Biochemist: The target is a DUF3558 domain-containing protein from Desulfobacteraceae.

Target sequence: MSLYFSAMVSHFKFRFSLVIMLMAILAGCGNEQPKGAGLPDPVEACELLSKSVVESMIGGTVDEPHRTHNVDEDQKHWMSMCNYYSQEKGISIGITVIPHGRKVNGAEAFALYEAELKENLEGYQMEPVTGVGEYAGWEEGSKQLTIFQGPYMLILTAGSPEIAGNDALDLSKQLAGKVLPNLD

Starting minibinder: MKYEVVSTMVFLGDDAILLIPSPDGVGAEVDVDTDDVDENGYLEVKVKDEKTNRTYLYILKKI

Co-folded model of the target and the binder:
């Protein structure tokens, strides 16, 4: 982890132009959409998980969030992210929302997603999490809770060098409880 | 200039729907040779790893 991160960071000395984020384009080619489910309208992740909810959940203050919102011109895919950082608590809280383009039932969609992760990331493994959305998995190494709910895929993180894995999972589940009711 | 890592993500697959946040780096201090931050002190950095052909996204907070 640290060696991999350090190598990546040394490449960030910006004497060069930023590399533009390249999203793989699935628009218009070969994907079967679920019956009765077009892509949902984009959501604003920071409105879905507000500053005040995050502050209440961690018992401390956060800075103004970093917001990323990408929608293709054709509106065939989108991504919304919201990241909070608490200098007081030393905690980062993040949420990412993406339409997953459901082609199969939610359990199969989750399994295909996990298989793709395992194929590309050595040692990646999710543990099933019950009672959170339609399907959820916890990846201990990244402290990432991935949730499938309706047409959405959500990724929640709660991170700090000082937070234990069980506490990070518990906090992420509590955040999911605040977010998921607002998706419908 | 000094930054704290808030979020680290990697995009896999064609549609970039696969994000892998890395909480292990949260609060880590890094040195980046730019001050082009937004009004809240954040810097968004995308890096393509030529060996893996993967794109990484870093969200940094200036300290």
């Amino acid at each position: 982890m640290s060696l991999y991160f350090s190598a990546m960071v040394s490449h960030f000395k910006f004497r060069f132009s930023l590399v533009i984020m390249l999203m793989a384009i699935l628009a218009g080619c070969g994907n079967e959409q679920p019956k009765g489910a077009g892509l949902p309208d984009p959501v604003e992740a920071c409105e879905l998980l507000s500053k005040s909810v995050v502050e209440s959940m961690i018992g401390g203050t956060v800075d103004e969030p970093h917001r990323t919102h990408n929608v293709d011109e054709d509106q065939k895919h989108w991504m919304s992210m919201c990241n909070y950082y608490s200098q007081e608590k030393g905690i980062s809280i993040g949420i990412t929302v993406i339409p997953h383009g459901r082609k199969v039932n939610g359990a199969e969609a989750f399994a295909l997603y996990e298989a793709e992760l395992k194929e590309n990331l050595e040692g990646y493994q999710m543990e099933p999490v019950t009672g959170v959305g339609e399907y959820a998995g916890w990846e201990e190494g990244s402290k990432q809770l991935t949730i499938f709910q309706g047409p959405y895929m959500l990724i929640l993180t709660a991170g700090s060098p000082e937070i234990a894995g069980n506490d990070a999972l518990d906090l992420s589940k509590q955040l999911a409880g605040k977010v998921l009711p607002n998706l419908d | 200039m000094k930054y704290e890592v808030v979020s680290t993500m990697v995009f896999l697959g064609d549609d970039a729907i696969l994000l892998i946040p890395s909480p292990d780096g949260v609060g880590a201090e890094v040195d980046v040779d730019t001050d082009d931050v937004d009004e809240n002190g954040y810097l968004e950095v995308k890096v393509k790893d030529e060996k893996t052909n993967r794109t990484y996204l870093y969200i940094l907070k200036k300290i």

Every structure and binding effect discussed here is inferred by computation, not observed.

What happens with Pro23→His in the binder?

Structural biologist: Predicted affinity rises. In this loop, proline rests against target Ser142, whereas histidine meets target Gly159 in a shifted pose. Its flat ring may suit the backbone that glycine leaves exposed. This becomes the working design.

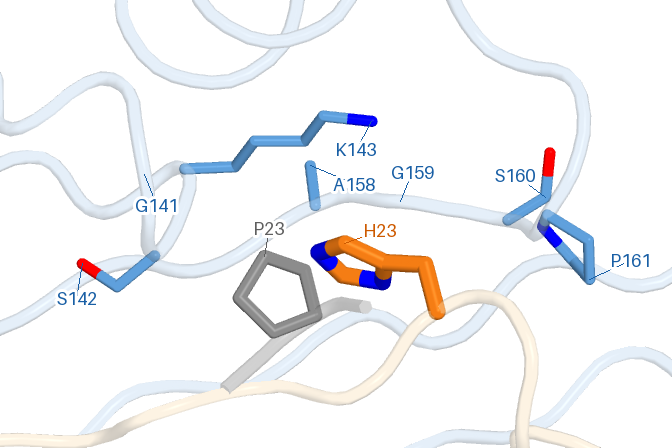
Pro23→His near target Ser142 and Gly159, with the old side chain gray, the new orange and target residues blue. Here and below, any dashes link polar atoms that lie close in one sampled model; the discussion ignores those that don't recur across predictions.

Biochemist: How about Tyr42→Asn with Arg54→Trp?

Structural biologist: That design ranks far worse and is dropped. Tyr42, on strand 4, hydrogen-bonds to the backbone of target Glu64 and lies against Pro65 and His66; binder Arg54, on strand 5, only grazes target Asn120 and Leu121. Losing the tyrosine could be costly, but the replacements come together and yield no reliable pose.

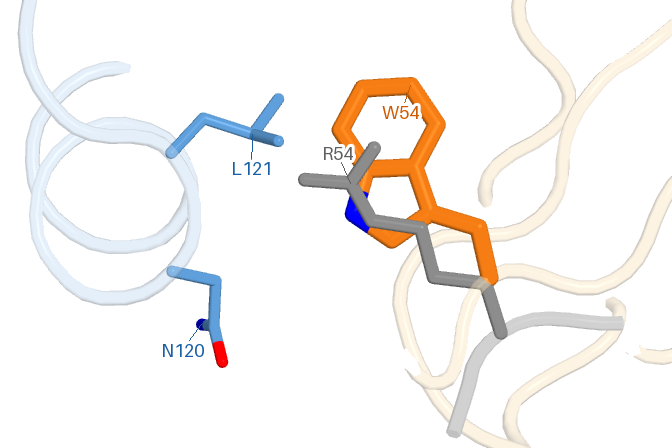
Arg54→Trp, overlaid on the earlier pose, near target Asn120 and Leu121.

Biochemist: And Tyr58→Phe, on strand 5?

Structural biologist: The calculation favors it, so it stays. Tyrosine touches target Met8, while phenylalanine, lacking the hydroxyl, has no consistent partner. The benefit may be indirect: the binder shifts, bringing its Phe11 against target Met79 and letting its Arg54 hydrogen-bond to the backbone of target Asn120.

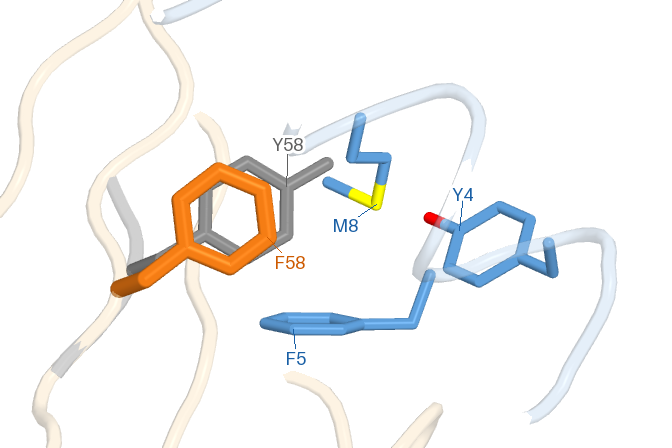
Tyr58→Phe near target Tyr4, Phe5 and Met8.

Biochemist: What does Leu19→Thr do on strand 2?

Structural biologist: Predicted affinity falls sharply, so leucine remains. Both residues contact target Ile155, but the smaller, polar threonine probably suits that hydrophobic neighbor less well. Binder Ile17 also loses its backbone hydrogen bond with target Tyr113, although binder Pro21 gains contact with target Gln144.

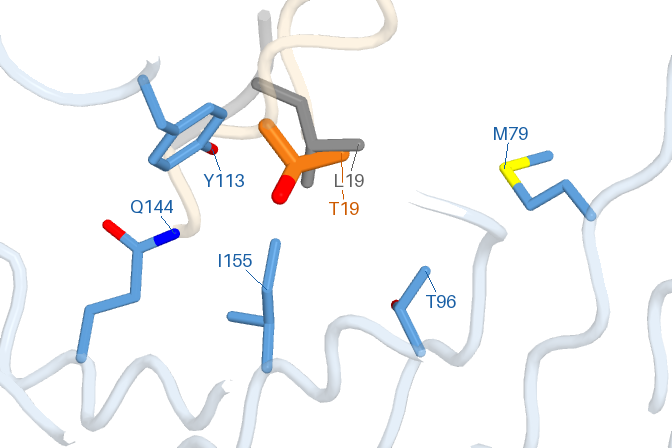
Leu19→Thr near target Tyr113, Gln144 and Ile155.

Biochemist: What about Ile17→Leu plus Phe58→Leu?

Structural biologist: The pair is strongly disfavored by the calculation, and neither is kept. Ile17, in a loop, sits against target Ile98 besides bonding to Tyr113; binder Phe58 has no persistent contact. Side-chain shape may matter, but the new pose is too uncertain to explain the result.

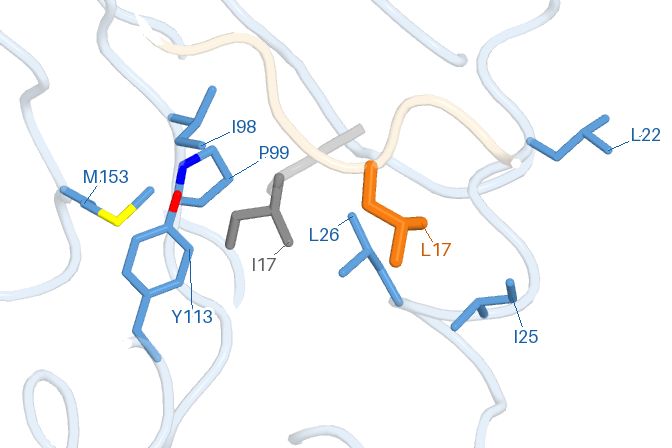
Ile17→Leu, overlaid on the earlier pose, near target Ile98 and Tyr113.

Biochemist: How does Asp49→Tyr fare on strand 4?

Structural biologist: It ranks worse and is set aside. Neither residue steadily touches the target, so local contacts don't explain it. The shifted binder does lose the hydrogen bonds from its Ile17 to target Tyr113 and its Arg54 to target Asn120.

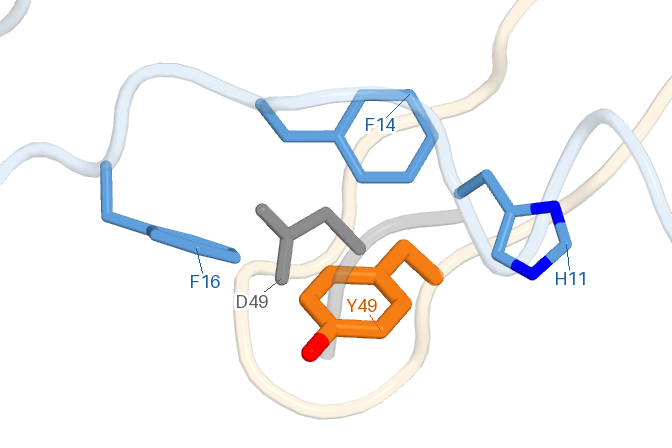
Asp49→Tyr with target His11, Phe14 and Phe16.

Biochemist: And Val30→Phe, on strand 3?

Structural biologist: That is expected to reduce affinity, so valine stays. Neither side chain has a lasting target contact, yet binder Glu4 and Phe11 lose their packing against target Tyr85 and Met79, respectively. The added bulk may alter how the binder sits.

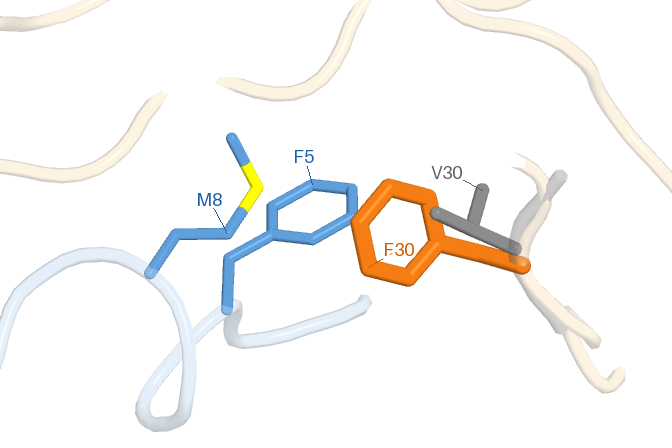
Superimposed Val30→Phe designs with target Phe5 and Met8.

Biochemist: What comes of His23→Pro with Lys46→Tyr?

Structural biologist: Predicted affinity falls, leaving the working design unchanged. His23 now lies against target Lys143 and Thr157 through Ser160, while proline merely brushes Ser160 and Pro161. Binder Phe11 and Leu18 lose contacts too. On strand 4, Tyr46 reaches target Met21 where lysine had no steady partner. The result fits the earlier preference for histidine, without isolating it.

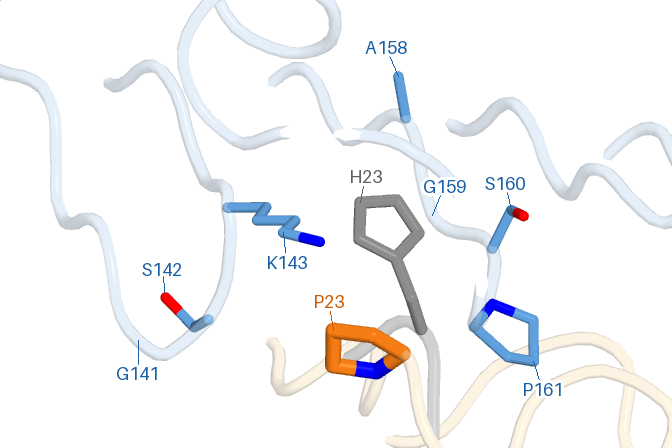
His23→Pro near target Lys143, Gly159, Ser160 and Pro161.

Biochemist: What about Pro21→Tyr, on strand 2?

Structural biologist: It is expected to enhance affinity and joins the working design. Tyrosine keeps proline's contacts with target Ile155 and Thr157, reaches Gly94 and hydrogen-bonds to Thr96. It also makes a backbone hydrogen bond with target Gln144, plausibly helped by the amide hydrogen that proline lacks. Nearby, binder Leu19 gains a backbone bond with Gln144, and binder His23 a hydrogen bond to Thr157.

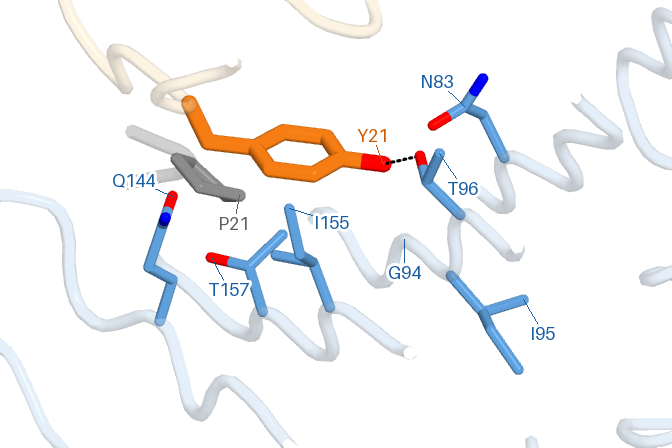
Pro21→Tyr near target Thr96, Gln144, Ile155 and Thr157.

Biochemist: And Tyr21→Leu?

Structural biologist: The calculation disfavors it, so tyrosine is retained. Leucine gives up tyrosine's contacts and just skims target Ser142, while binder Leu18 loses its packing against target Tyr113 and Leu117. A hydrophobic side chain and a backbone amide are apparently not enough.

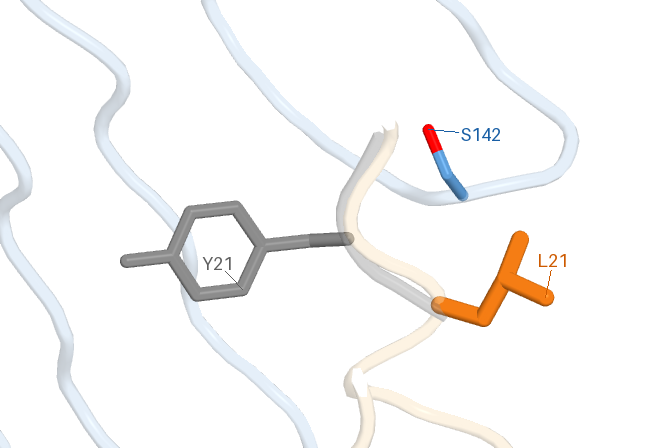
Superimposed Tyr21→Leu designs with target Ser142.

Biochemist: What does Gly27→Trp do on strand 3?

Structural biologist: It ranks far worse and is discarded. Glycine lightly touches target Tyr85; with tryptophan, the binder adopts a different pose and the ring finds no stable partner. There may be too little room in the original arrangement.

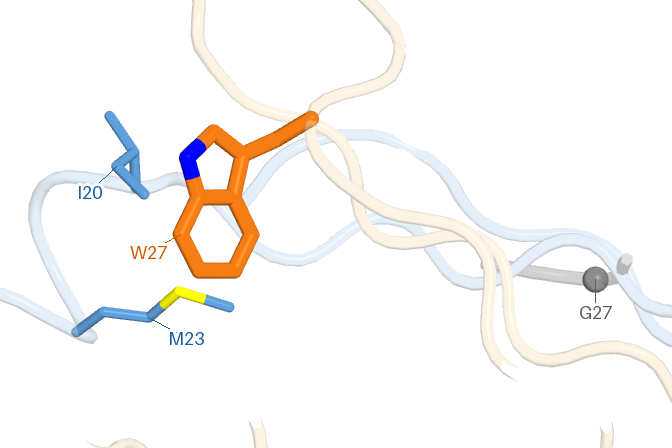
Superimposed Gly27→Trp designs with target Ile20 and Met23.

Biochemist: How about Ser7→Asn, on strand 1?

Structural biologist: Predicted affinity falls steeply, so serine stays. Serine grazes target Asn83 and Ser92, whereas asparagine hydrogen-bonds to Asn83. The binder shifts: its Asp38 gains a bond to target His66, but its Tyr21 leaves target Gly94 and its His23 loses the bond to target Thr157. New hydrogen bonds may not repay disturbing that region.

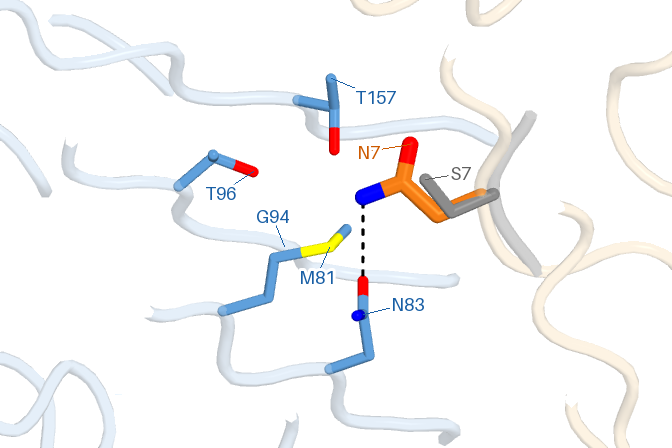
Superimposed Ser7→Asn designs with target Asn83, Gly94 and Thr157.

Biochemist: And Asp14→Glu?

Structural biologist: It ranks about the same and isn't adopted. The replacement preserves the charge, and neither loop residue engages the target consistently.

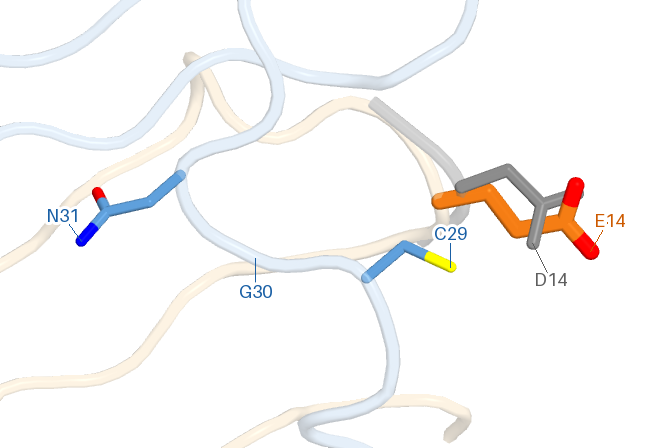
Asp14→Glu with target Cys29, Gly30 and Asn31.

Biochemist: What about Leu12→Val, on strand 1?

Structural biologist: Predicted affinity is essentially unchanged, and leucine remains. Both touch target Asn120, suggesting the shorter side chain suffices. Binder Tyr21 gains a hydrogen bond to target Asn83 without evident net benefit.

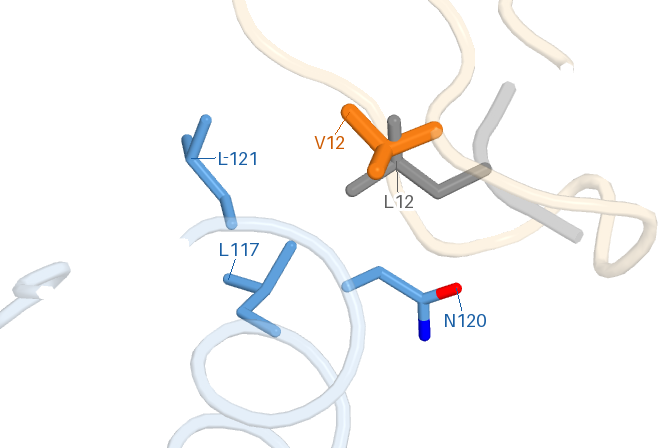
Leu12→Val near target Leu117, Asn120 and Leu121.

Biochemist: What happens with Tyr21→Gln plus Ala28→Phe?

Structural biologist: Together they are expected to reduce affinity greatly, and neither is kept. Glutamine hydrogen-bonds to target Thr157 but gives up tyrosine's contacts with Gly94, Thr96, Gln144 and Ile155. On strand 3, binder Phe28 skims target Phe5, Ser6 and Ala7, where alanine has no regular partner. Some contacts form elsewhere, but binder Val6 loses its backbone bond with target Ser92, and binder Leu18 leaves target Tyr113 and Glu116. Losing the ring at 21 may contribute, though the bulk at 28 could too.

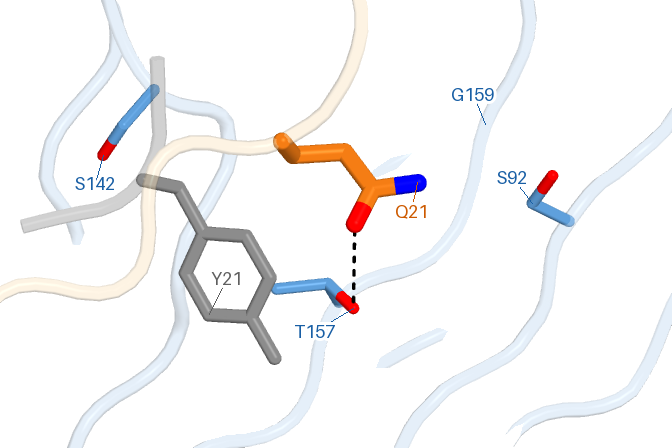
Superimposed Tyr21→Gln designs with target Ser92, Ser142, Thr157 and Gly159.

Biochemist: How does Gly25→Leu with Asp31→Glu fare?

Structural biologist: This design ranks better, and both are carried forward. In the loop, Leu25 brushes target Phe5 where glycine had no regular partner; binder position 31, on strand 3, has none before or after. Binder His23 gains contact with target Ser160, while binder Tyr21 loses target Gly94. These small changes neither clearly explain the gain nor single out a replacement.

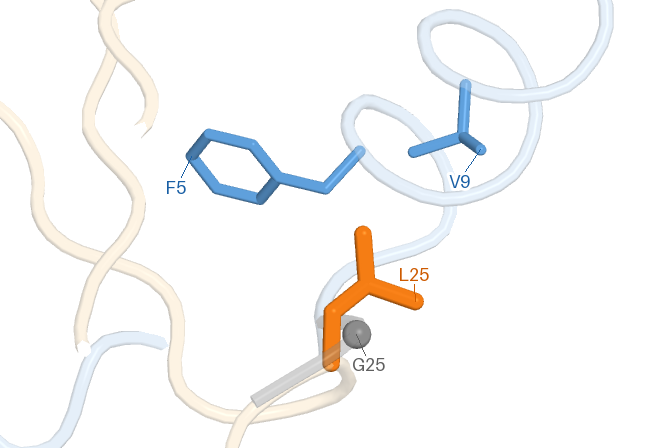
Superimposed Gly25→Leu designs with target Phe5 and Val9.

Biochemist: And Ala16→Asp with Tyr21→Phe?

Structural biologist: The calculation shows no clear preference, so the working design stands. Phenylalanine keeps the packing against target Ile155 and Thr157 and the backbone bond with Gln144, but loses the hydrogen bond to Thr96. In the loop, binder Ala16 grazes target Ile98, whereas aspartate makes a backbone bond with target His77 and approaches the like-charged target Asp72. The ring at 21 may matter more than its hydroxyl, although the two replacements could offset each other.

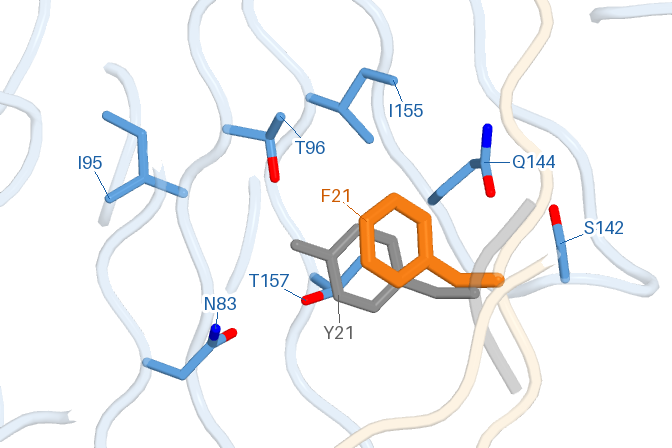
Tyr21→Phe near target Thr96, Gln144, Ile155 and Thr157.

Biochemist: Which design is best overall?

Structural biologist: The one carrying Pro21→Tyr, Pro23→His, Gly25→Leu, Asp31→Glu and Tyr58→Phe. It ranks far better than the start, with a confidently predicted interface.

Final sequence: MKYEVVSTMVFLGDDAILLIYSHDLVGAEVEVDTDDVDENGYLEVKVKDEKTNRTYLFILKKI

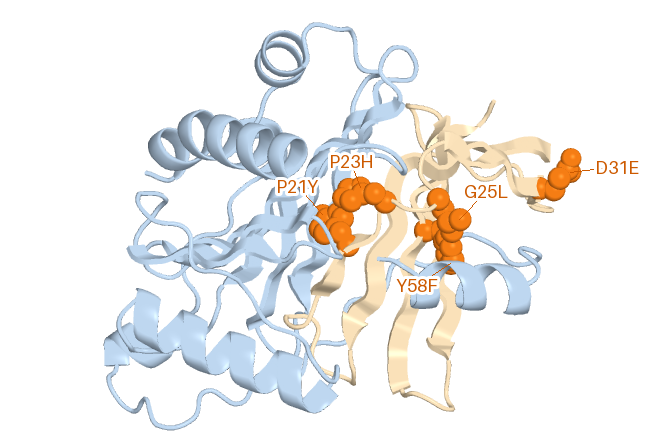
The whole final complex, with the target pale blue, the binder pale orange and side chains that differ from the start as orange spheres.

Biochemist: So what does this target want from a binder?

Structural biologist: The predictions favor hydrophobic residues at binder positions 17 to 20, against target Ile98, Tyr113, Leu117 and Ile155. They prefer an aromatic ring at 21, over target Ile155 and Thr157, and histidine at 23, beside target Thr157 and Gly159. Phenylalanine is favored over tyrosine at 58, which ends up against target Met8 and Val9.

The modelled interface also rests on positions not varied alone: binder Met9 and Phe11 cover target Met81, binder Glu4 and Val6 meet target Tyr85, and binder Tyr42, Glu44 and Lys61 make polar contacts along target Asp63 to Thr68.

The calculation disfavors a small polar residue at binder position 19, leucine at 21, proline at 21 or 23, and the larger side chains tried at 7, 27, 30 and 49, even where the original residue makes little or no contact.